# Fitting a minibinder to a strand edge of a bS18 acetyltransferase

An exposed β-strand poses a double chemical problem. Its backbone offers hydrogen bonds only to a partner lying in register, and that partner's side chains must then suit whatever surrounds the strand, here a mixture of hydrocarbon and charged groups. The target is the [ribosomal protein bS18]-alanine N-acetyltransferase from Acetobacteraceae, and the partner is a 77-residue minibinder. All structures and outcomes here are computed, and none has been confirmed by experiment.

Target sequence: MGTPGAAILAHIHAEAFAGGEIWDEDAIRTLLETGGVEALVVLDEADPVGFILYRRVLDEAEILTLAVRPEGRRAGAGHALVKSAAARLLDSGVGRAFLEVAVTNTAARALYERCRFLPCGTRRRYYADGGDALVLACDLRITSR

Starting binder: SRRIKMFKVREGGFVIFAKLDGELARKLRKAVKKAIKEHGGTLTFEQLLEVLREFMKENDIEPLIITIRDDTEEDLQ

Predicted structure:
């Protein structure tokens, strides 16, 4: 018996990251079974079209992935997911959230910047292809207005 | 009107819920309760999605965000 929605989330992830590193159902199920992990799923016309996965550890949280299907909903659904995650994290006592994003992923970087995530570091050769990641962070208590 | 939460559906040690205003939460609670009865006492995730589809259409809701989390996290809070 699989974790609820893990297969659906894996399908969304594969569509969002086509040609890149995708997380299969077992990887997502393992993460959802990890303490402090929640998924928020956005439904558009009752179809799951995107999700955000994050892990809370103490007063901080790491955004593990944000996946939105390519068709028509990307900028709005991604923004809604990040805002909803921030609100839930703040309500749970988290003051700060972090994530890694490929330096070349300008669309994701722009989305996170609109959500008040700011660069706070770089991880060299973070990805399997040798690519670098930016570390972005958001102070949730300042952005909760 | 923001105090209400959707009834949770448990599956494999996880809880699924949504945050809605009070009137919409009441309507969704009724729809989920009816569907649970029709399906013999529980809903699968796919059956819950079917309920959500009708609910969103009838109430012109777009988009809707649902939460999936470990059931044991709720017990620790």
């Amino acid at each position: 018996m699989g974790t609820p929605g893990a297969a659906i989330l894996a399908h969304i992830h594969a569509e969002a990251f086509a040609g890149g590193e995708i997380w299969d159902e077992d990887a997502i199920r393992t993460l959802l079974e990890t303490g402090g992990v929640e998924a928020l799923v956005v439904l558009d016309e009752a179809d799951p079209v995107g999700f955000i996965l994050y892990r809370r550890v103490l007063d901080e949280a790491e955004i593990l992935t944000l996946a939105v299907r390519p068709e028509g909903r990307r900028a709005g659904a991604g923004h809604a997911l990040v805002k909803s995650a921030a609100a839930r994290l703040l309500d749970s006592g988290v003051g700060r959230a972090f994530l890694e994003v490929a330096v070349t992923n300008t669309a994701a970087r722009a989305l996170y910047e609109r959500c008040r995530f700011l660069p706070c570091g770089t991880r060299r050769r973070y990805y399997a292809d040798g690519g670098d990641a930016l570390v972005l962070a958001c102070d949730l208590r300042i952005t909760s207005r | 009107s923001r105090r209400i939460k959707m009834f949770k559906v448990r599956e494999g040690g996880f809880v699924i819920f949504a945050k809605l205003d009070g009137e919409l939460a009441r309507k969704l609670r009724k729809a989920v309760k009816k569907a649970i009865k029709e399906h013999g006492g529980t809903l699968t995730f796919e059956q819950l999605l079917e309920v959500l589809r009708e609910f969103m259409k009838e109430n012109d809701i777009e988009p809707l965000i649902i939460t999936i989390r470990d059931d044991t996290e709720e017990d620790l809070q």

In the starting model, the binder's third strand pairs with the target's, its Leu64, Ile66 and Ile68 making backbone hydrogen bonds to target Leu43, Val41 and Ala39, respectively. The binder's second helix covers target Leu43 and the turn beyond it, while its second strand lies near target Pro4 and Leu32.

## Round 1: E62R and I66Q

For this binder, E62R with I66Q is predicted to hinder binding severely. Beforehand, binder Glu62, in the loop leading into the third strand, hydrogen-bonds to the backbone of target Glu45 and sits near the like charge of Asp44. Binder Ile66 rests against target Val41.

The variant cannot be placed reliably, so its contacts are unknown. A polar amide is plausibly a poor neighbour for valine, but either mutation could be responsible. The starting design stays in place.

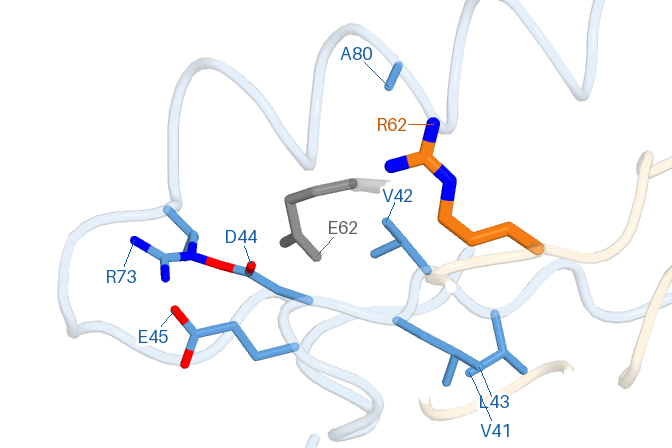
E62R, overlaid on the earlier design's pose, with the old side chain gray, the new one orange and target residues including Asp44, Glu45 and Arg73 blue. Here and below, any dashes link polar atoms that lie close in one sampled model; the text follows the consensus of the predictions, so the two can differ.

## Round 2: R53N and M56Q

All told, the R53N/M56Q variant is modelled as binding far more weakly. Both positions lie on the binder's second helix, where Arg53 touches target Ala46 and forms a salt bridge with Asp47, and Met56 covers target Leu43 and Ala46.

Again no dependable arrangement emerges. Trading methionine for glutamine may remove nonpolar cover beside the paired strands, though the double change cannot establish that. Neither mutation is kept.

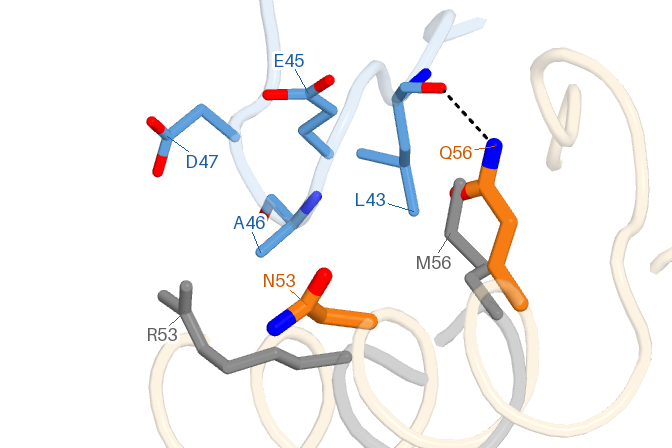
R53N and M56Q beside target Leu43, Glu45, Ala46 and Asp47.

## Round 3: L52I

Once L52I is in the sequence, predicted affinity is essentially unchanged. Leu52, on the same binder helix, leans on target Leu43, whereas isoleucine, branched closer to the backbone, only grazes it. Elsewhere, binder Asp70 comes against target Glu33. The leucine's close fit appears dispensable, and the starting design remains the best so far.

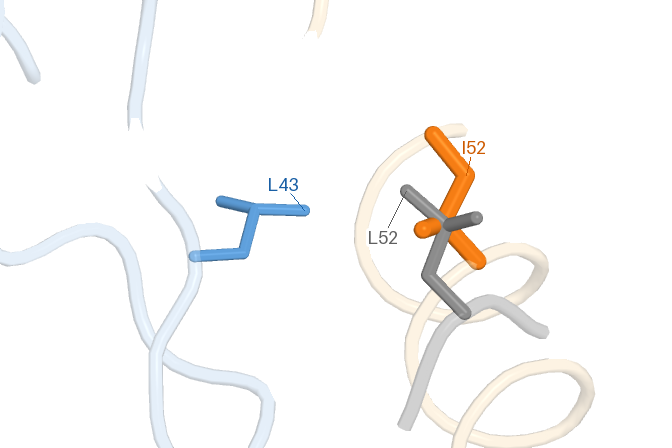
L52I next to target Leu43.

## Round 4: F17L and P63R

In this binder, F17L and P63R together are predicted to help binding greatly. Pro63, at the start of the binder's third strand, contacts only target Val42. Arginine keeps that contact, extends to target Ala77 and Ala80, forms a salt bridge with Asp44 and hydrogen-bonds to the backbone of Ala75. Next door, binder Glu62 escapes the like charge of target Asp44 and pairs backbone to backbone with Glu45.

On the binder's second strand, Leu17 largely gives up the contact that phenylalanine makes with target Arg88. The contacts suggest that longer reach at position 63 is useful, but neither mutation is tested alone. Both are carried forward.

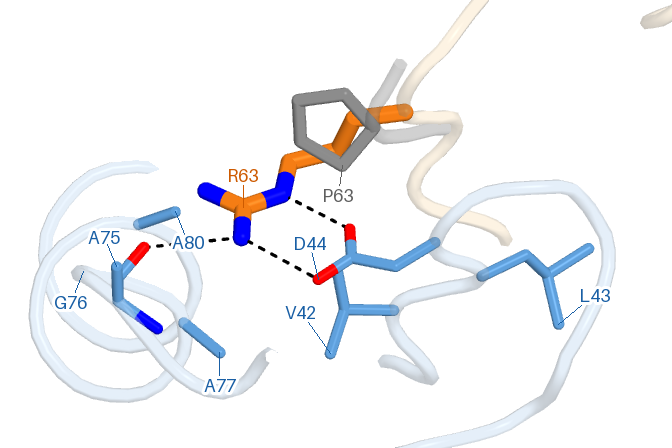
P63R among target Val42, Asp44, Ala75, Ala77 and Ala80.

## Round 5: E62K

Overall, the E62K variant is expected to bind much like the best design so far. Glutamate and lysine at this binder loop position make the same backbone hydrogen bond with target Glu45. That bond needs no particular side chain, which probably explains why reversing the charge matters so little. Glu62 stays.

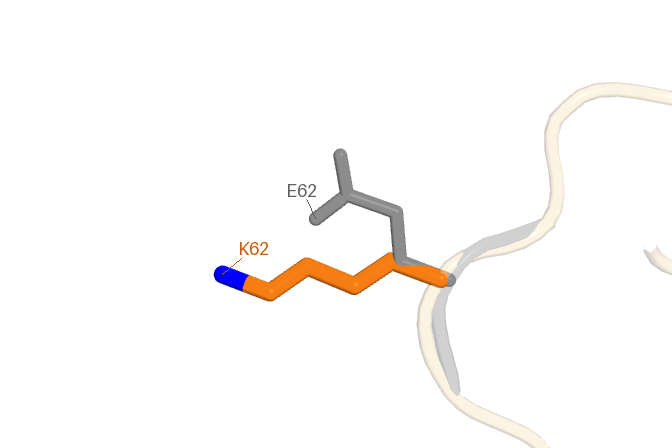
E62K, with no target residue close enough to be drawn.

## Round 6: G12M and I65K

With G12M and I65K in the sequence, computed affinity is far lower. Binder Gly12 lies in a loop that just brushes target Met1 and Gly2. Ile65, on the binder's pairing strand, nestles between the target's strand (Leu40, Val42) and helix (Ala80, Ser84).

The variant has no trustworthy placement. Burying a lysine charge in that largely nonpolar groove would be costly, although losing a flexible glycine could also strain the loop. Both mutations are dropped.

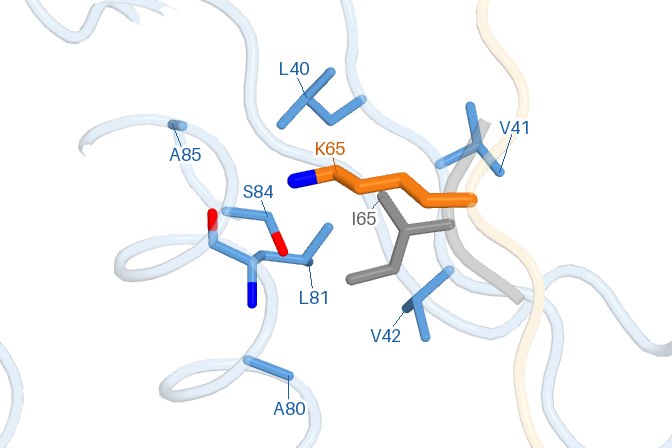
I65K, overlaid on the earlier design's pose, with target Leu40, Val42, Ala80 and Ser84.

## Round 7: R53L

For this binder, R53L is predicted to be binding-neutral. In the model of the best design so far, binder Arg53 touches only target Ala46. Leucine spreads across target Leu43, Ala46 and Asp47. Meanwhile binder Met56 loses target Ala46, and binder Glu46 meets target Ile8. The helix seems to redistribute its contacts for no net gain, and Arg53 is retained.

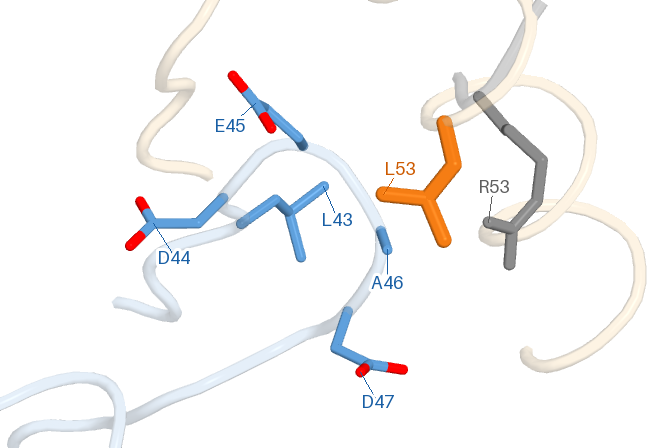
R53L facing the target segment from Leu43 to Asp47.

## Round 8: I68F

On balance, the I68F variant binds more weakly in the prediction. Both residues preserve the backbone hydrogen bond from the binder's third strand to target Ala39, and phenylalanine adds a contact with target Leu32. The contacts therefore do not explain the loss. Perhaps a compact, β-branched isoleucine suits this strand better than a bulky ring does. Ile68 stays.

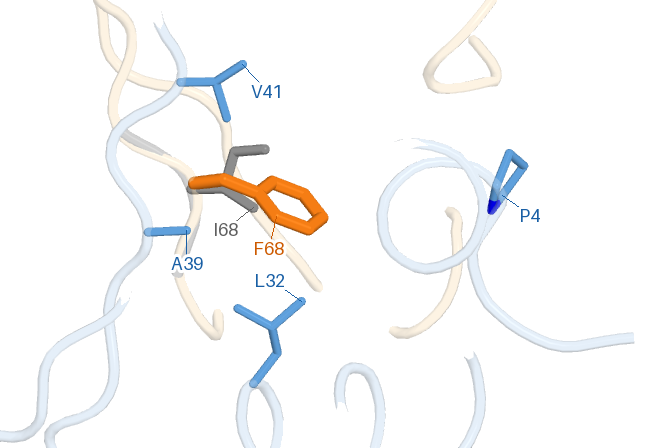
I68F near target Pro4, Leu32, Ala39 and Val41.

## Round 9: F14H

Once F14H is introduced, expected affinity stays about the same. Phe14, on the binder's second strand, lies against target Pro4 and Leu32. Histidine keeps Pro4 but exchanges Leu32 for Thr3. A smaller, more polar ring apparently serves about as well against proline. The mutation is not adopted.

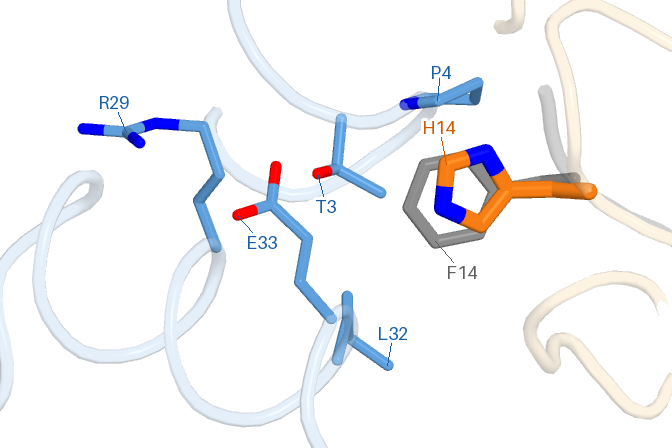
F14H with target Thr3, Pro4, Leu32 and Glu33.

## Round 10: L49F and R63Q

Here L49F and R63Q are predicted to hinder binding. On the binder's second helix, Leu49 touches target Leu43, and phenylalanine adds Ile8 and Val41. Binder Gln63 retains only target Val42, surrendering arginine's links to Asp44, Ala75, Ala77 and Ala80. Binder Phe14 also parts from target Pro4.

The shorter reach at position 63 is a plausible cause, but the larger ring at 49 could be disturbing the fit too. Neither is carried forward.

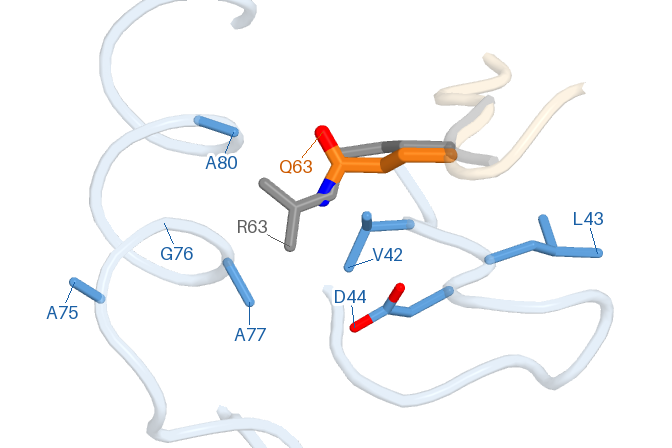
R63Q among target Val42, Asp44, Ala75, Ala77 and Ala80.

## Round 11: D70K

All told, the D70K variant is predicted to bind more strongly. Asp70, at the far end of the binder's third strand, hardly reaches target Leu32 and Glu33, whereas lysine settles against Glu33. No salt bridge is seen, but a long, positive side chain is presumably a better neighbour for glutamate than a short, negative one. This mutation acts alone, so it earns the credit, and it joins the best design so far.

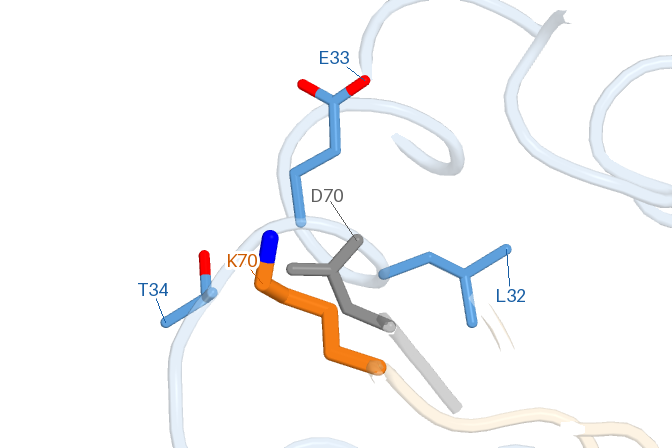
D70K beside target Leu32, Glu33 and Thr34.

## Round 12: E11M and D71E

With E11M and D71E in place, modelled affinity is higher. Glu11, on the binder's first strand, has no persistent partner, while methionine reaches target Pro4. Binder loop position 71 makes no lasting target contact as either aspartate or glutamate.

The new nonpolar contact is the visible difference, but it need not be the cause. Removing the charge at 11, or an indirect effect from 71, could matter instead. Both mutations are kept.

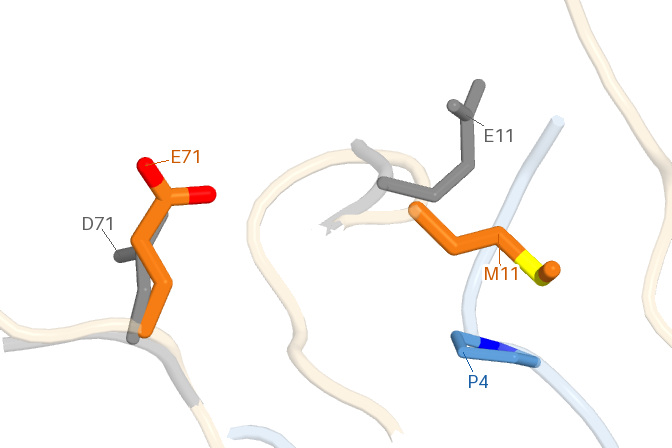
E11M and D71E, shown with target Pro4.

## Round 13: R53Y and R63M

For this binder, R53Y with R63M is computed to be roughly neutral. In the best design so far, binder Arg53 and Arg63 form salt bridges with target Asp47 and Asp44, respectively, and both bridges disappear. Tyr53 still touches target Ala46, and Met63 lies against target Val42 and Ala75, without arginine's hydrogen bond or its Ala77 contact. Binder Ile65 gains target Leu81, while binder Phe14 loses target Glu33.

Unless the mutations offset each other, reaching toward Ala75 may matter more than carrying a charge. Both arginines remain.

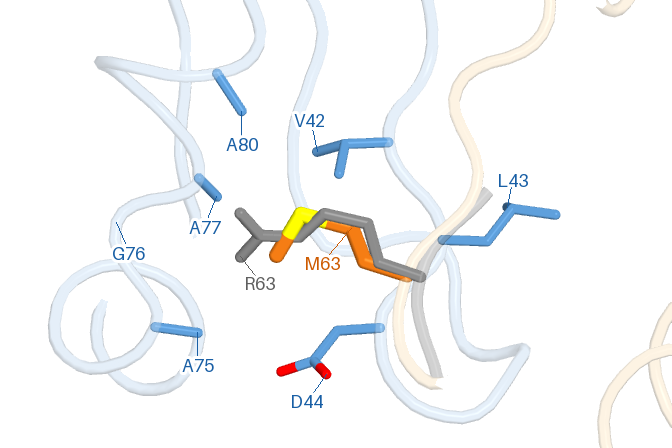
R63M among target Val42, Asp44, Ala75 and Ala77.

## Round 14: L49V and R53V

Taken as a whole, the L49V/R53V variant is expected to bind no differently. On the binder's helix, Val49 keeps target Pro48 but loses Leu43, and Val53 keeps target Ala46 without the bridge to Asp47. Binder Met56 also slips off Ala46. This helix face seems to tolerate smaller nonpolar residues, but the best design so far is unchanged.

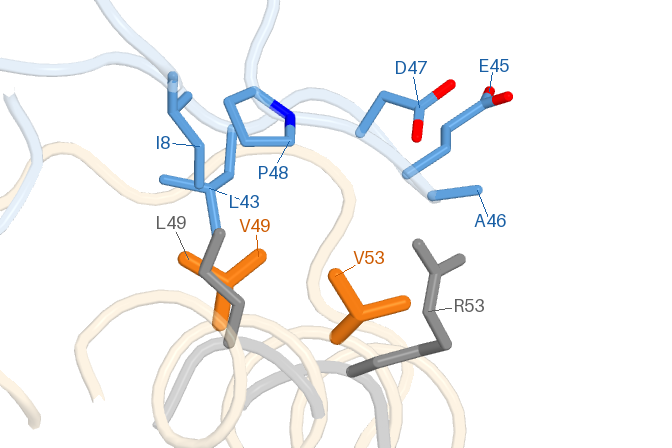
L49V and R53V opposite target Leu43, Ala46, Asp47 and Pro48.

## Round 15: T67Q

Once T67Q is in the sequence, predicted affinity is about level. Thr67, on the binder's pairing strand, sits against target Glu38, Leu40 and Arg88. Glutamine keeps Leu40 and hydrogen-bonds to Glu38 and Arg88. Binder Lys19 now touches target Arg88, replacing binder Arg69 as the nearby like charge.

The new hydrogen bonds may do little more than replace bonds to water. Thr67 is retained.

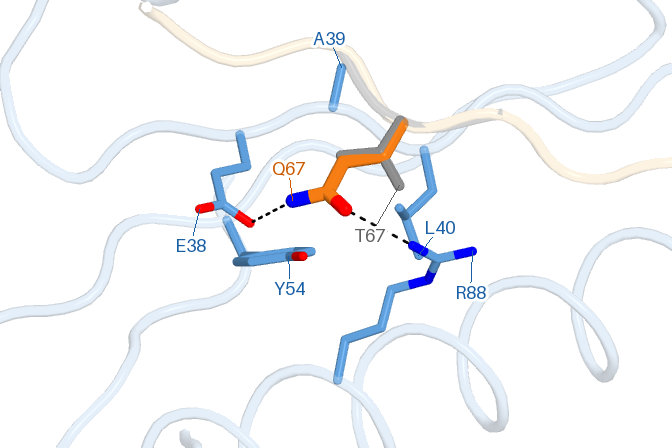
T67Q with target Glu38, Leu40 and Arg88.

## Round 16: M11L and I65V

In this binder, M11L with I65V is predicted to have little effect on binding. Binder Leu11 lacks methionine's steady contact with target Pro4. Binder Val65 holds target Leu40 and Val42 but falls short of Ala80 and Ser84, and binder Phe14 loses target Glu33.

The groove apparently accepts a smaller hydrophobic residue, and the contact between position 11 and Pro4 looks dispensable. Neither mutation is adopted.

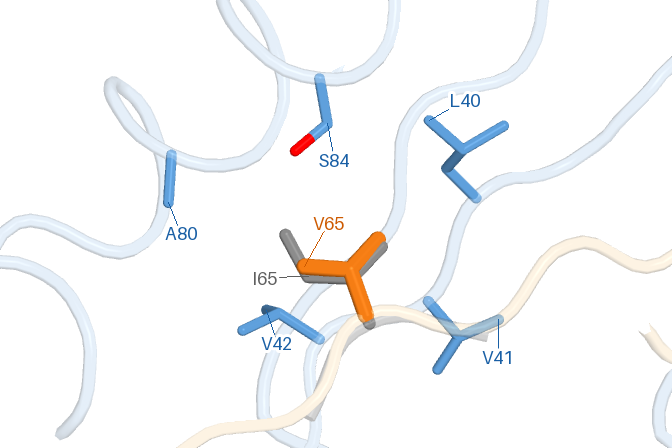
I65V among target Leu40, Val42, Ala80 and Ser84.

## The design with E11M, F17L, P63R, D70K and D71E

The best design overall comes from round 12. It is predicted to bind far better than the start, and its interface is modelled with confidence.

Final binder: SRRIKMFKVRMGGFVILAKLDGELARKLRKAVKKAIKEHGGTLTFEQLLEVLREFMKENDIERLIITIRKETEEDLQ

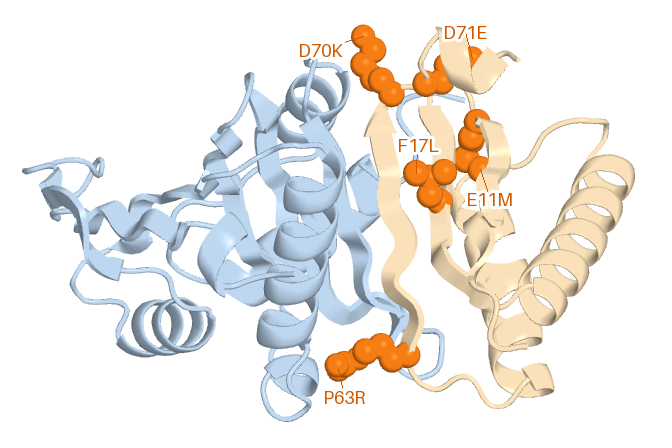
The whole final complex, with the target pale blue, the binder pale orange and side chains that differ from the start as orange spheres.

## What this target wants from a binder

The predictions favor a strand paired with target Ala39, Val41 and Leu43, carrying aliphatic side chains at binder positions 64, 65, 66 and 68. Position 65 accepts isoleucine or valine, and 68 prefers isoleucine to phenylalanine. At the strand's ends, they favor lysine at 70, beside target Glu33, and a long residue at 63, arginine or methionine, reaching toward target Ala75. The evidence for 63 comes entirely from paired mutations, as does that for Met11, Leu17 and Glu71.

Around the strand, the favored designs keep binder Met56 over target Leu43, binder Phe45 against target Gly5 and Ile8, and a ring at binder position 14 near target Pro4. Binder positions 49, 52 and 53 tolerate other hydrophobic residues, and 62 takes glutamate or lysine.

The main thing to avoid appears to be a polar or charged replacement at binder position 56, 65 or 66. Each accompanies a large predicted loss, although always alongside another mutation. Extra bulk or hydrogen bonds alone do not ensure stronger predicted binding, so the safer course is to preserve the nonpolar centre and vary the strand's ends.